# Reading an antibody interface with HypA

The starting design is an antibody Fv that rests its heavy-chain loops against a largely helical part of its target and its light-chain CDR-L2 along a strand. That target is the hydrogenase maturation factor HypA from Campylobacter. All structures and changes in binding here come from computation, not measurement.

Target: MHELSIVQNLVSLCEKNAAKENAKEISKIEIKVGRLSGVEPHYLQSAFDVYKAGTICENAELVINLQGIVIECLECGFGGELNENDFTCPKCKSQNLKVTDGEDMYLMRLEMK

Starting design: VH: QVQLVQSGAEVKKPGASVKVSCKASGYFFNIYYIHWVRQAPGQGLEWMGRIDPADGDTKYAPRLQDRVTMTRDTSTSTVYMELSSLRSEDTAVYYCARSSIRYPLGYGVWGQGTTVTVSS VL: DVVMTQSPLSLPVTLGQPASISCKSSQSLLHSDGNNYLNWFQQRPGQSPRRLIYKANILASGVPDRFSGSGSGTDFTLKISRVEAEDVGVYYCMQDLQDPHTFGQGTRLEIK

Backbone model:
Amino acid sequence: MHELSIVQNLVSLCEKNAAKENAKEISKIEIKVGRLSGVEPHYLQSAFDVYKAGTICENAELVINLQGIVIECLECGFGGELNENDFTCPKCKSQNLKVTDGEDMYLMRLEMK
Amino acid sequence: QVQLVQSGAEVKKPGASVKVSCKASGYFFNIYYIHWVRQAPGQGLEWMGRIDPADGDTKYAPRLQDRVTMTRDTSTSTVYMELSSLRSEDTAVYYCARSSIRYPLGYGVWGQGTTVTVSS
Amino acid sequence: DVVMTQSPLSLPVTLGQPASISCKSSQSLLHSDGNNYLNWFQQRPGQSPRRLIYKANILASGVPDRFSGSGSGTDFTLKISRVEAEDVGVYYCMQDLQDPHTFGQGTRLEIK
């Protein structure tokens, strides 16, 4: 399952960061998930809740912040969020757009003890 | 910072194999495809295939599928491309490049390239 | 395979003048979701390719807005409104609608 492999990678990243800080456990993981990343938040959460047992993340809370597609319209200057799959400016209907957020998934913050 | 760093240049004889590595850093390795694209001297770009690092699933260009193998090592965030039965026309710069899996957005991140020279 | 054909193959341009590169595909790149899966890359001398445009018309982050993409279906255009010295290189279109992904043969932009 794709989400399980993502969770395995996330826990491995947490282990690497905890080692750098000489921490013994992770208490909170905060990530930002762009809509264009293709990551399913619900499945990611479910996979994490199962996988975390017996890892440095066993008692960790996973906080998933979903980020929509944010654009800058190169015709009229509109900045804002789009509907999924509608790549036209909400103000002027131009297709001449720049995506400024919502493409990727990021680790935003780890809390450790 | 998002990076793809490739292994160094290789010189090979015809009939040998080459294995080029591509190490990812600065992002979640398992959520993006890694593609391999090559460029013969003075020529354009040729797609060789891609791998999904999450499960190791591959798709190869039909022209190369009998000779190319892509693998990954999730513990080192590294993808490998192996090309066997080398010929002089395989002399090229080999690039790895990253793409989104579910929404094709082109290739947003490229490795620096690995020169492979095949000569007698 | 989808054949991608660029024109011109060589494009000498005076600094500060506009430039335009055409890319034509042997099959429509328009998906049922309403998007065209056509991308533009720039390769400066001695460097890796760099993404300029994706989905035919979306400017990639960090790319100057003097670059723009347009077109739909089988006919696409990359425009540079005012060419600068740093724009020297080879420009490629590429389709990622279907496998194998395929590139145009490239357009070499030079300052004359």

Binder residues carry H: or L: for the heavy or light chain, and target residues have no prefix. Numbering runs sequentially along each chain.

In CDR-H1, H:F28 lies against L10, L13 and M105 to L107. CDR-H3 covers L36 and G38, with H:R98 forming a salt bridge to D104, while CDR-L2 meets F87 and L97 to V99. Each step is made on, and compared with, the current lead, the best design so far.

## CDR-L2 and the target strand

Q: L:K55 rests against the ring of F87. What does the swap L:K55L do?

A: It is predicted to strengthen binding and gives a new lead. Leucine keeps the F87 contact, and L:N35 now meets that ring too. An aromatic surface probably suits a hydrocarbon neighbour better than one with a charged tip.

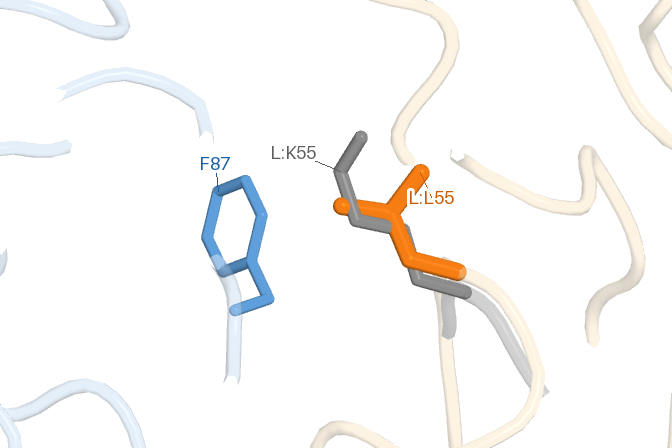
L:K55L beside F87, with the old side chain in gray, the new one in orange and target residues in blue. Here and below, any dashes link polar atoms that lie close in one sampled model; only those that persist from model to model count as bonds in the text.

Q: L:L59 touches L74 and K98, and its backbone hydrogen-bonds to that of L97. How does L:L59D fare?

A: This swap is expected to enhance affinity and is carried forward. Aspartate keeps those contacts and extends the backbone pairing to V99. L:Y54 also reaches V99 and the L:V63 backbone bonds to K98, although L:N35 leaves F87 and L:D65 comes near the like-charged E72. A negative charge beside K98 plausibly helps seat the loop.

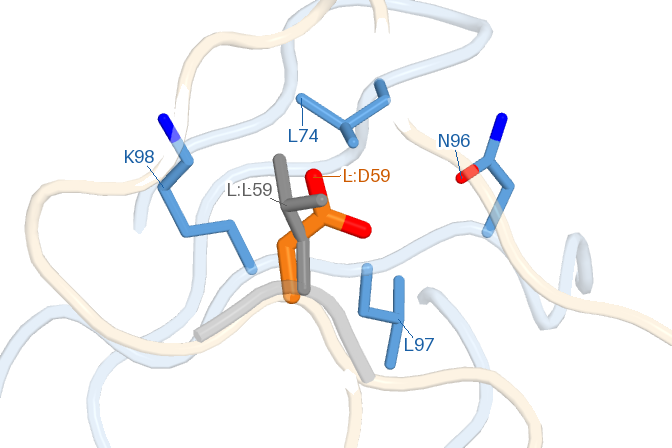
L:L59D with target residues L74, N96, L97 and K98.

Q: H:F29 grazes N9, H:A54 brushes H2 and S5, and L:D59 lies against L74 and K98. What follows from combining H:F29Y, H:A54H and L:D59F?

A: Binding is predicted to weaken, so the current lead stays. H:Y29 still only grazes N9, while H:H54 settles against H2 and hydrogen-bonds to S5. L:F59 keeps the aspartate's contacts, but L:Y54 loses V99 and E103. Removing the charge near K98 may be the cost, though no single swap can be blamed.

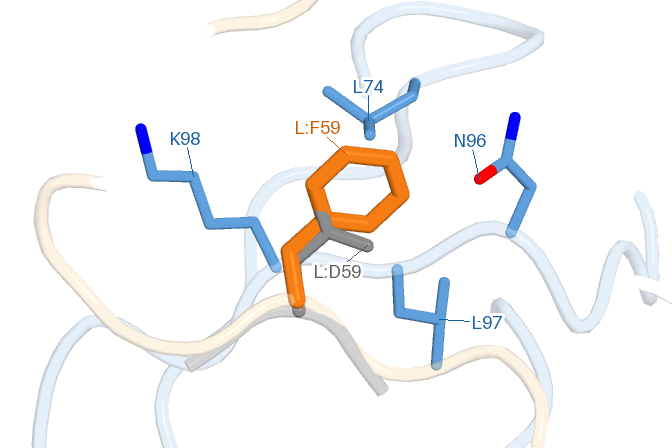
L:D59F shown against L74, N96, L97 and K98.

## CDR-H3 and the surrounding loops

Q: The ring of H:Y103 covers L36 and G38. What happens with H:Y103D?

A: Affinity is expected to fall sharply, and the swap is dropped. The variant cannot be placed reliably on the target, so its contacts are unknown. A short, charged side chain is presumably a poor substitute for a ring against leucine.

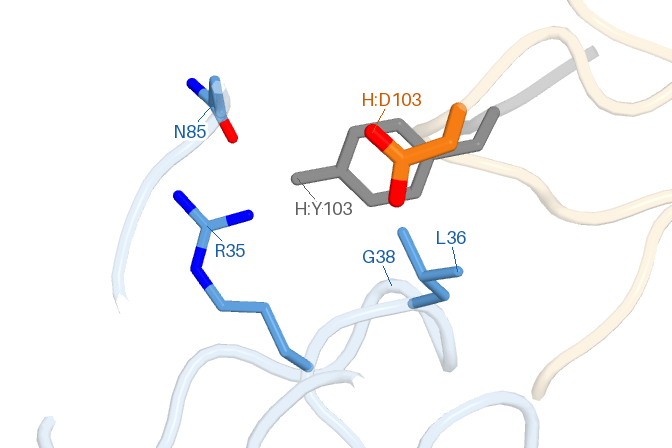
H:Y103D near R35, L36, G38 and N85.

Q: H:R102 lies on G38 and bonds to its backbone, L:N35 skims F87, and L:I58 sits among F87, L97 and V99. What if H:R102E, L:N35S and L:I58L are made together?

A: Predicted binding is about the same, and the current lead is retained. H:E102 touches G38 without the hydrogen bond, L:S35 remains peripheral, and L:L58 keeps the same partners. H:Y103 trades its G38 contact for a hydrogen bond to N85. The swaps may each be mild, or their effects may cancel.

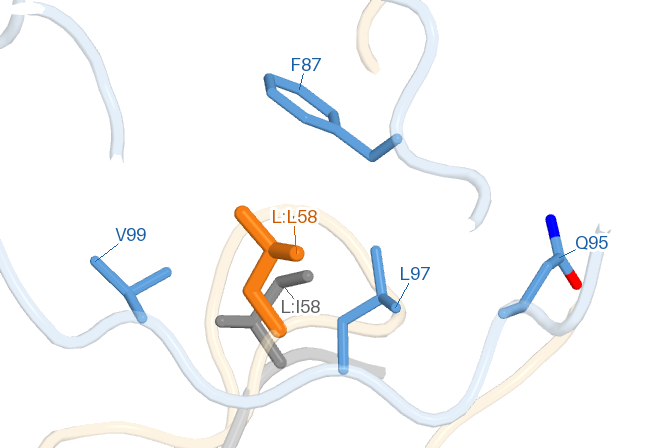
L:I58L among F87, Q95, L97 and V99.

Q: In CDR-H2, H:A54 only just reaches H2 and S5. Does H:A54N change anything?

A: Expected affinity hardly moves, so alanine stays. Asparagine does hydrogen-bond to both H2 and S5. Such bonds may merely replace those the same groups would make with water.

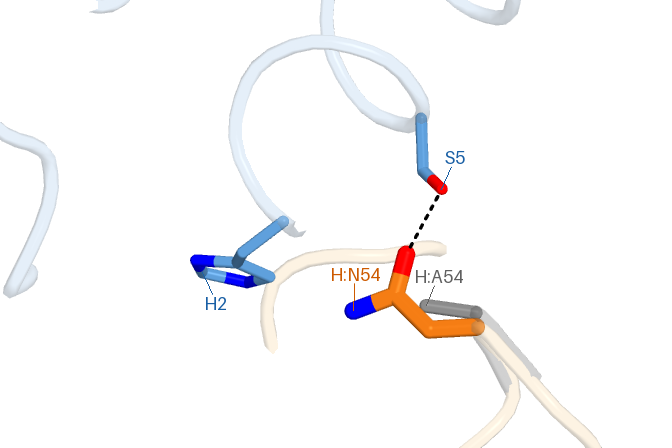
H:A54N next to target residues H2 and S5.

Q: H:I31, in CDR-H1, nestles against I6 and M105. What comes of the isomer swap H:I31L?

A: It is predicted to strengthen binding and joins the current lead. Leucine holds M105 and meets V39 in place of I6, while the H:N30 backbone gains a hydrogen bond to H2. With size and hydrophobicity nearly unchanged, shape is the likely reason.

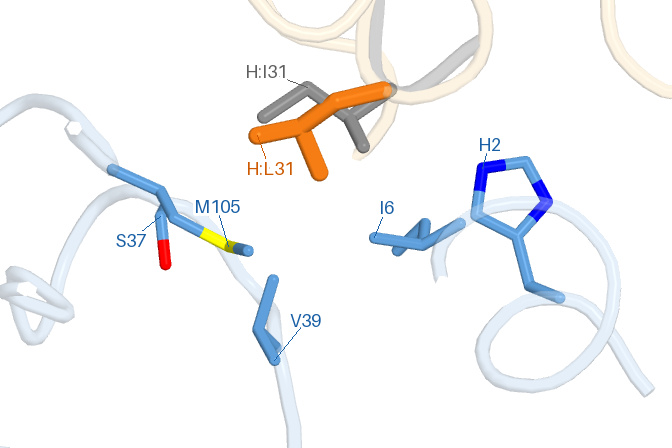
H:I31L surrounded by H2, I6, S37, V39 and M105.

Q: L:N57 leans on Q95 and hydrogen-bonds to its backbone. How does L:N57T compare?

A: The prediction is essentially unchanged binding, and asparagine remains. Threonine reproduces the Q95 contacts, though L:D59 loses its backbone bond to V99. Either small polar residue seems able to do this job.

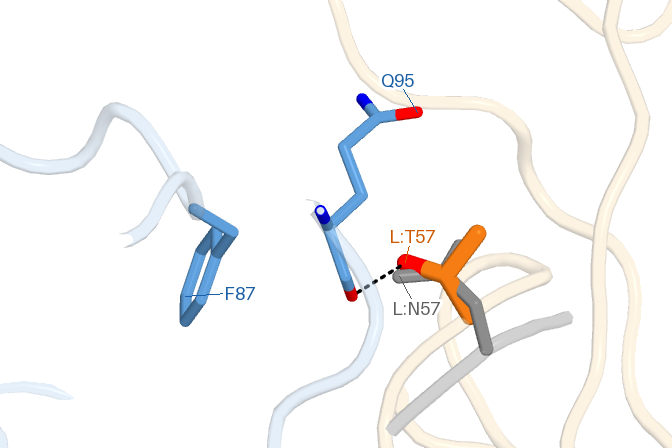
L:N57T alongside F87 and Q95.

Q: In the current lead, H:R102 forms a salt bridge with E3 as well as contacting G38. What does H:R102N do?

A: It is expected to reduce affinity and is set aside. Asparagine keeps the packing and hydrogen bond at G38, but the salt bridge goes, as does the bond from H:N30 to H2. Shorter reach may matter. Charge alone is a doubtful explanation, since glutamate was tolerated here, albeit alongside other swaps.

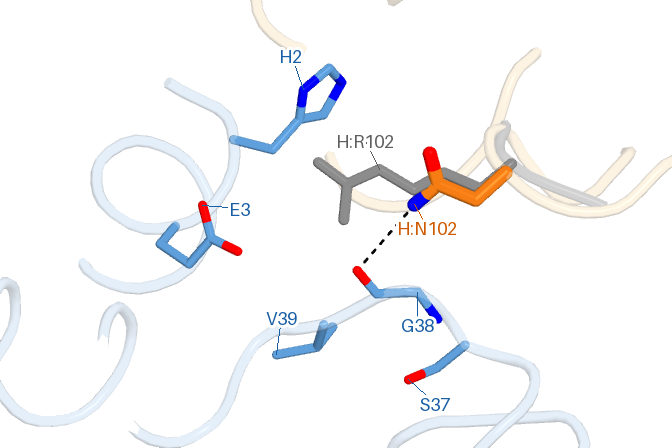
H:R102N with H2, E3, S37, G38 and V39.

Q: Return to H:Y103, lying over L36 and G38. Where does H:Y103V leave the design?

A: Weaker binding is predicted, so tyrosine stays. Valine scarcely reaches L36 and loses G38, and both L:Y54 and L:D59 give up contacts with V99. Being hydrophobic is apparently not enough without the ring's reach.

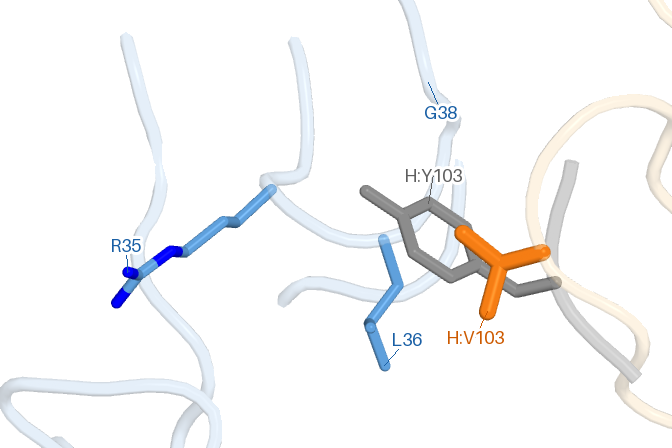
H:Y103V beside R35, L36 and G38.

## The target strand and the N-terminal helix

Q: L:D59 sits by L74 and K98, its backbone paired with L97 and V99. What is the effect of reversing its charge with L:D59K?

A: The swap is predicted to weaken binding greatly and is not kept. Lysine still touches L74 and K98, but the pairing with V99 is lost, along with the bond from L:V63 to K98. Repulsion from K98 would fit the whole pattern here, with aspartate ahead of leucine and lysine far behind aspartate.

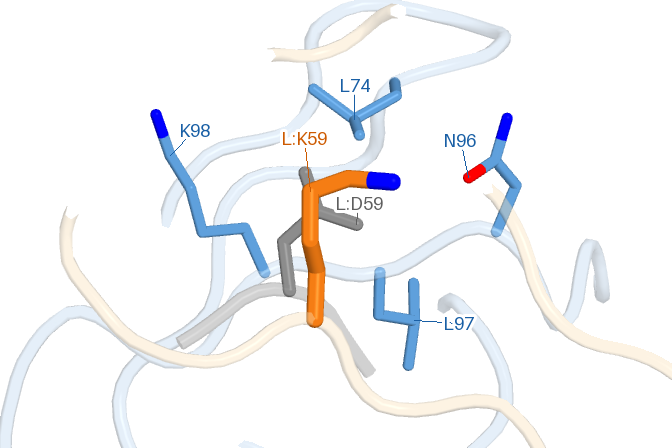
L:D59K facing L74, N96, L97 and K98.

Q: H:N30 rests on S5 and hydrogen-bonds to its backbone, while its own backbone bonds to H2. How is H:N30Y received?

A: Reduced affinity is expected, and the current lead stands. Tyrosine lies against S5 and N9 but makes neither hydrogen bond. The added bulk probably cannot repay the loss of a close polar fit to the helix.

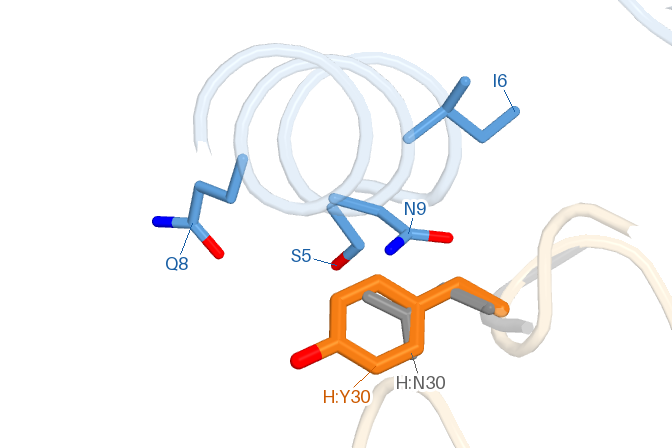
H:N30Y along S5, I6, Q8 and N9.

## Around L36, F87 and E103

Q: H:R102 engages E3 and G38, H:G108 has no lasting contact with the target, and L:L55 touches F87. What do H:R102K, H:G108S and L:L55I do together?

A: They are predicted to strengthen binding by a wide margin, and all three enter the current lead. H:K102 touches G38 but lacks the arginine's salt bridge and hydrogen bond. H:S108 just brushes E103, and L:I55 stays on F87. These contacts do not explain the gain, and it cannot be assigned to any one swap.

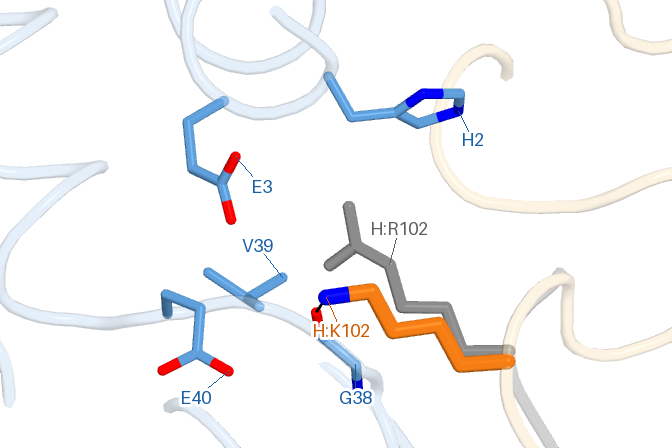
H:R102K near H2, E3, G38, V39 and E40.

Q: H:L105 lies against L36 and E103. What about H:L105N, similar in size but polar?

A: A large drop in affinity is expected, so leucine is retained. Asparagine finds no stable contact. The salt bridges from H:R98 to D104 and from L:R51 to E103 also vanish, although L:Y54 gains a hydrogen bond to E103. The leucine's packing probably helps hold the nearby charged pairs in place.

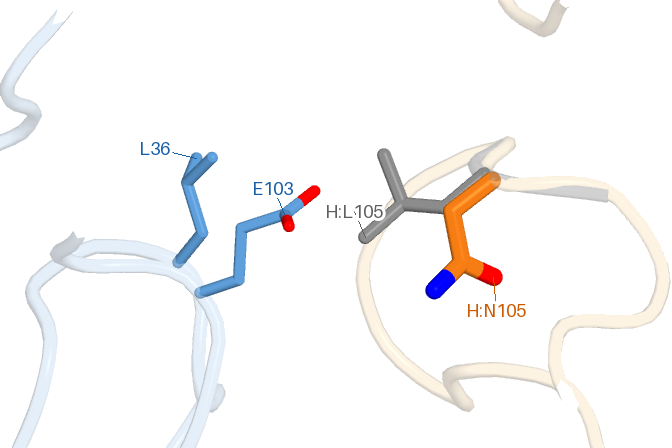
H:L105N with L36 and E103.

Q: L:I58 meets the hydrophobic cluster of F87, L97 and V99. Does removing a carbon with L:I58V matter?

A: Binding is predicted to stay roughly level, and isoleucine remains. Valine keeps F87 and V99 but not L97, and L:D59 slips off L74. The cluster appears to allow some variation in aliphatic shape.

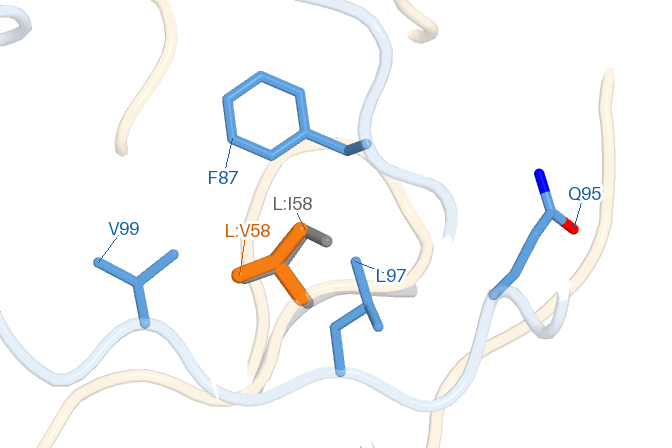
L:I58V amid F87, Q95, L97 and V99.

Q: H:Y103 now rests on L36. What results when H:Y103G removes its side chain?

A: The swap is expected to reduce affinity severely and is left out. Glycine makes no lasting contact, H:L105 loses E103, and the light chain loses bonds to K98 and V99 despite new contacts with F87 and E103. As with aspartate and valine, the likely cost is the missing ring on L36, perhaps compounded by a floppier loop.

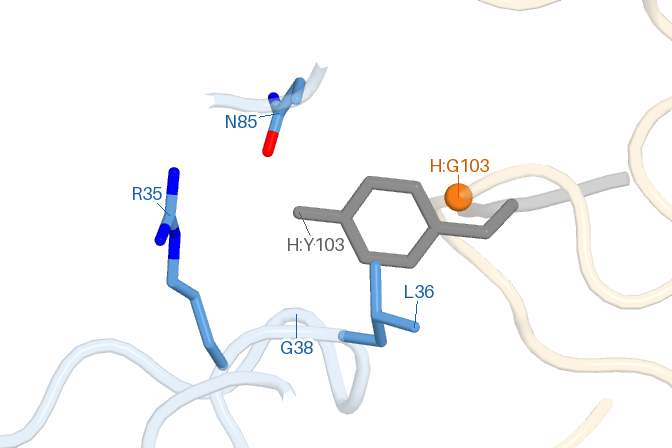
H:Y103G shown with R35, L36, G38 and N85.

## The whole interface

The best design of the series carries H:I31L, H:R102K, H:G108S, L:K55I and L:L59D, and is predicted to bind far more strongly than the start.

Final design: VH: QVQLVQSGAEVKKPGASVKVSCKASGYFFNLYYIHWVRQAPGQGLEWMGRIDPADGDTKYAPRLQDRVTMTRDTSTSTVYMELSSLRSEDTAVYYCARSSIKYPLGYSVWGQGTTVTVSS VL: DVVMTQSPLSLPVTLGQPASISCKSSQSLLHSDGNNYLNWFQQRPGQSPRRLIYIANIDASGVPDRFSGSGSGTDFTLKISRVEAEDVGVYYCMQDLQDPHTFGQGTRLEIK

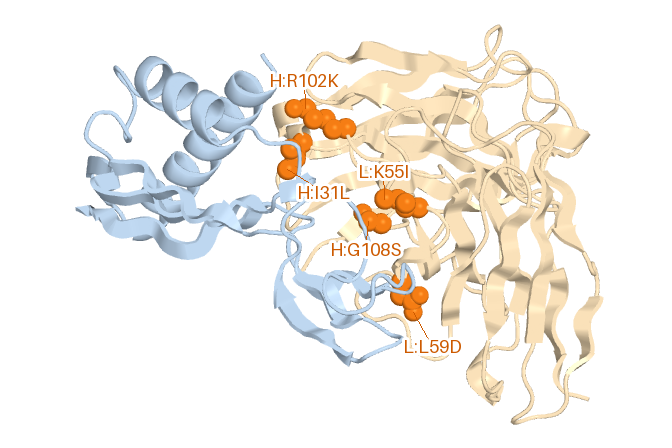
The final complex, with HypA in pale blue, the binder in pale orange and the side chains that differ from the start as orange spheres.

What does HypA want from a binder? The predictions favor substantial nonpolar cover over L36, from a tyrosine ring at H:103 and leucine at H:105, with salt bridges to E103 and D104 nearby. Along the L97 to V99 strand, they favor backbone pairing and aspartate at L:59, close to K98.

Around F87, the preference is for aliphatic side chains at L:55 and L:58, with some latitude in shape. Near the N-terminal helix, leucine is favored over isoleucine at H:31, and a hydrogen-bonding asparagine over tyrosine at H:30. H:K102, H:S108 and L:I55 are supported only as a set. Extra hydrogen bonds at H:54, or threonine at L:57, make little predicted difference.

The predictions argue against shrinking H:Y103, putting asparagine at H:105 or H:102, placing a bulky ring at H:30, or setting a positive charge at L:59 beside K98.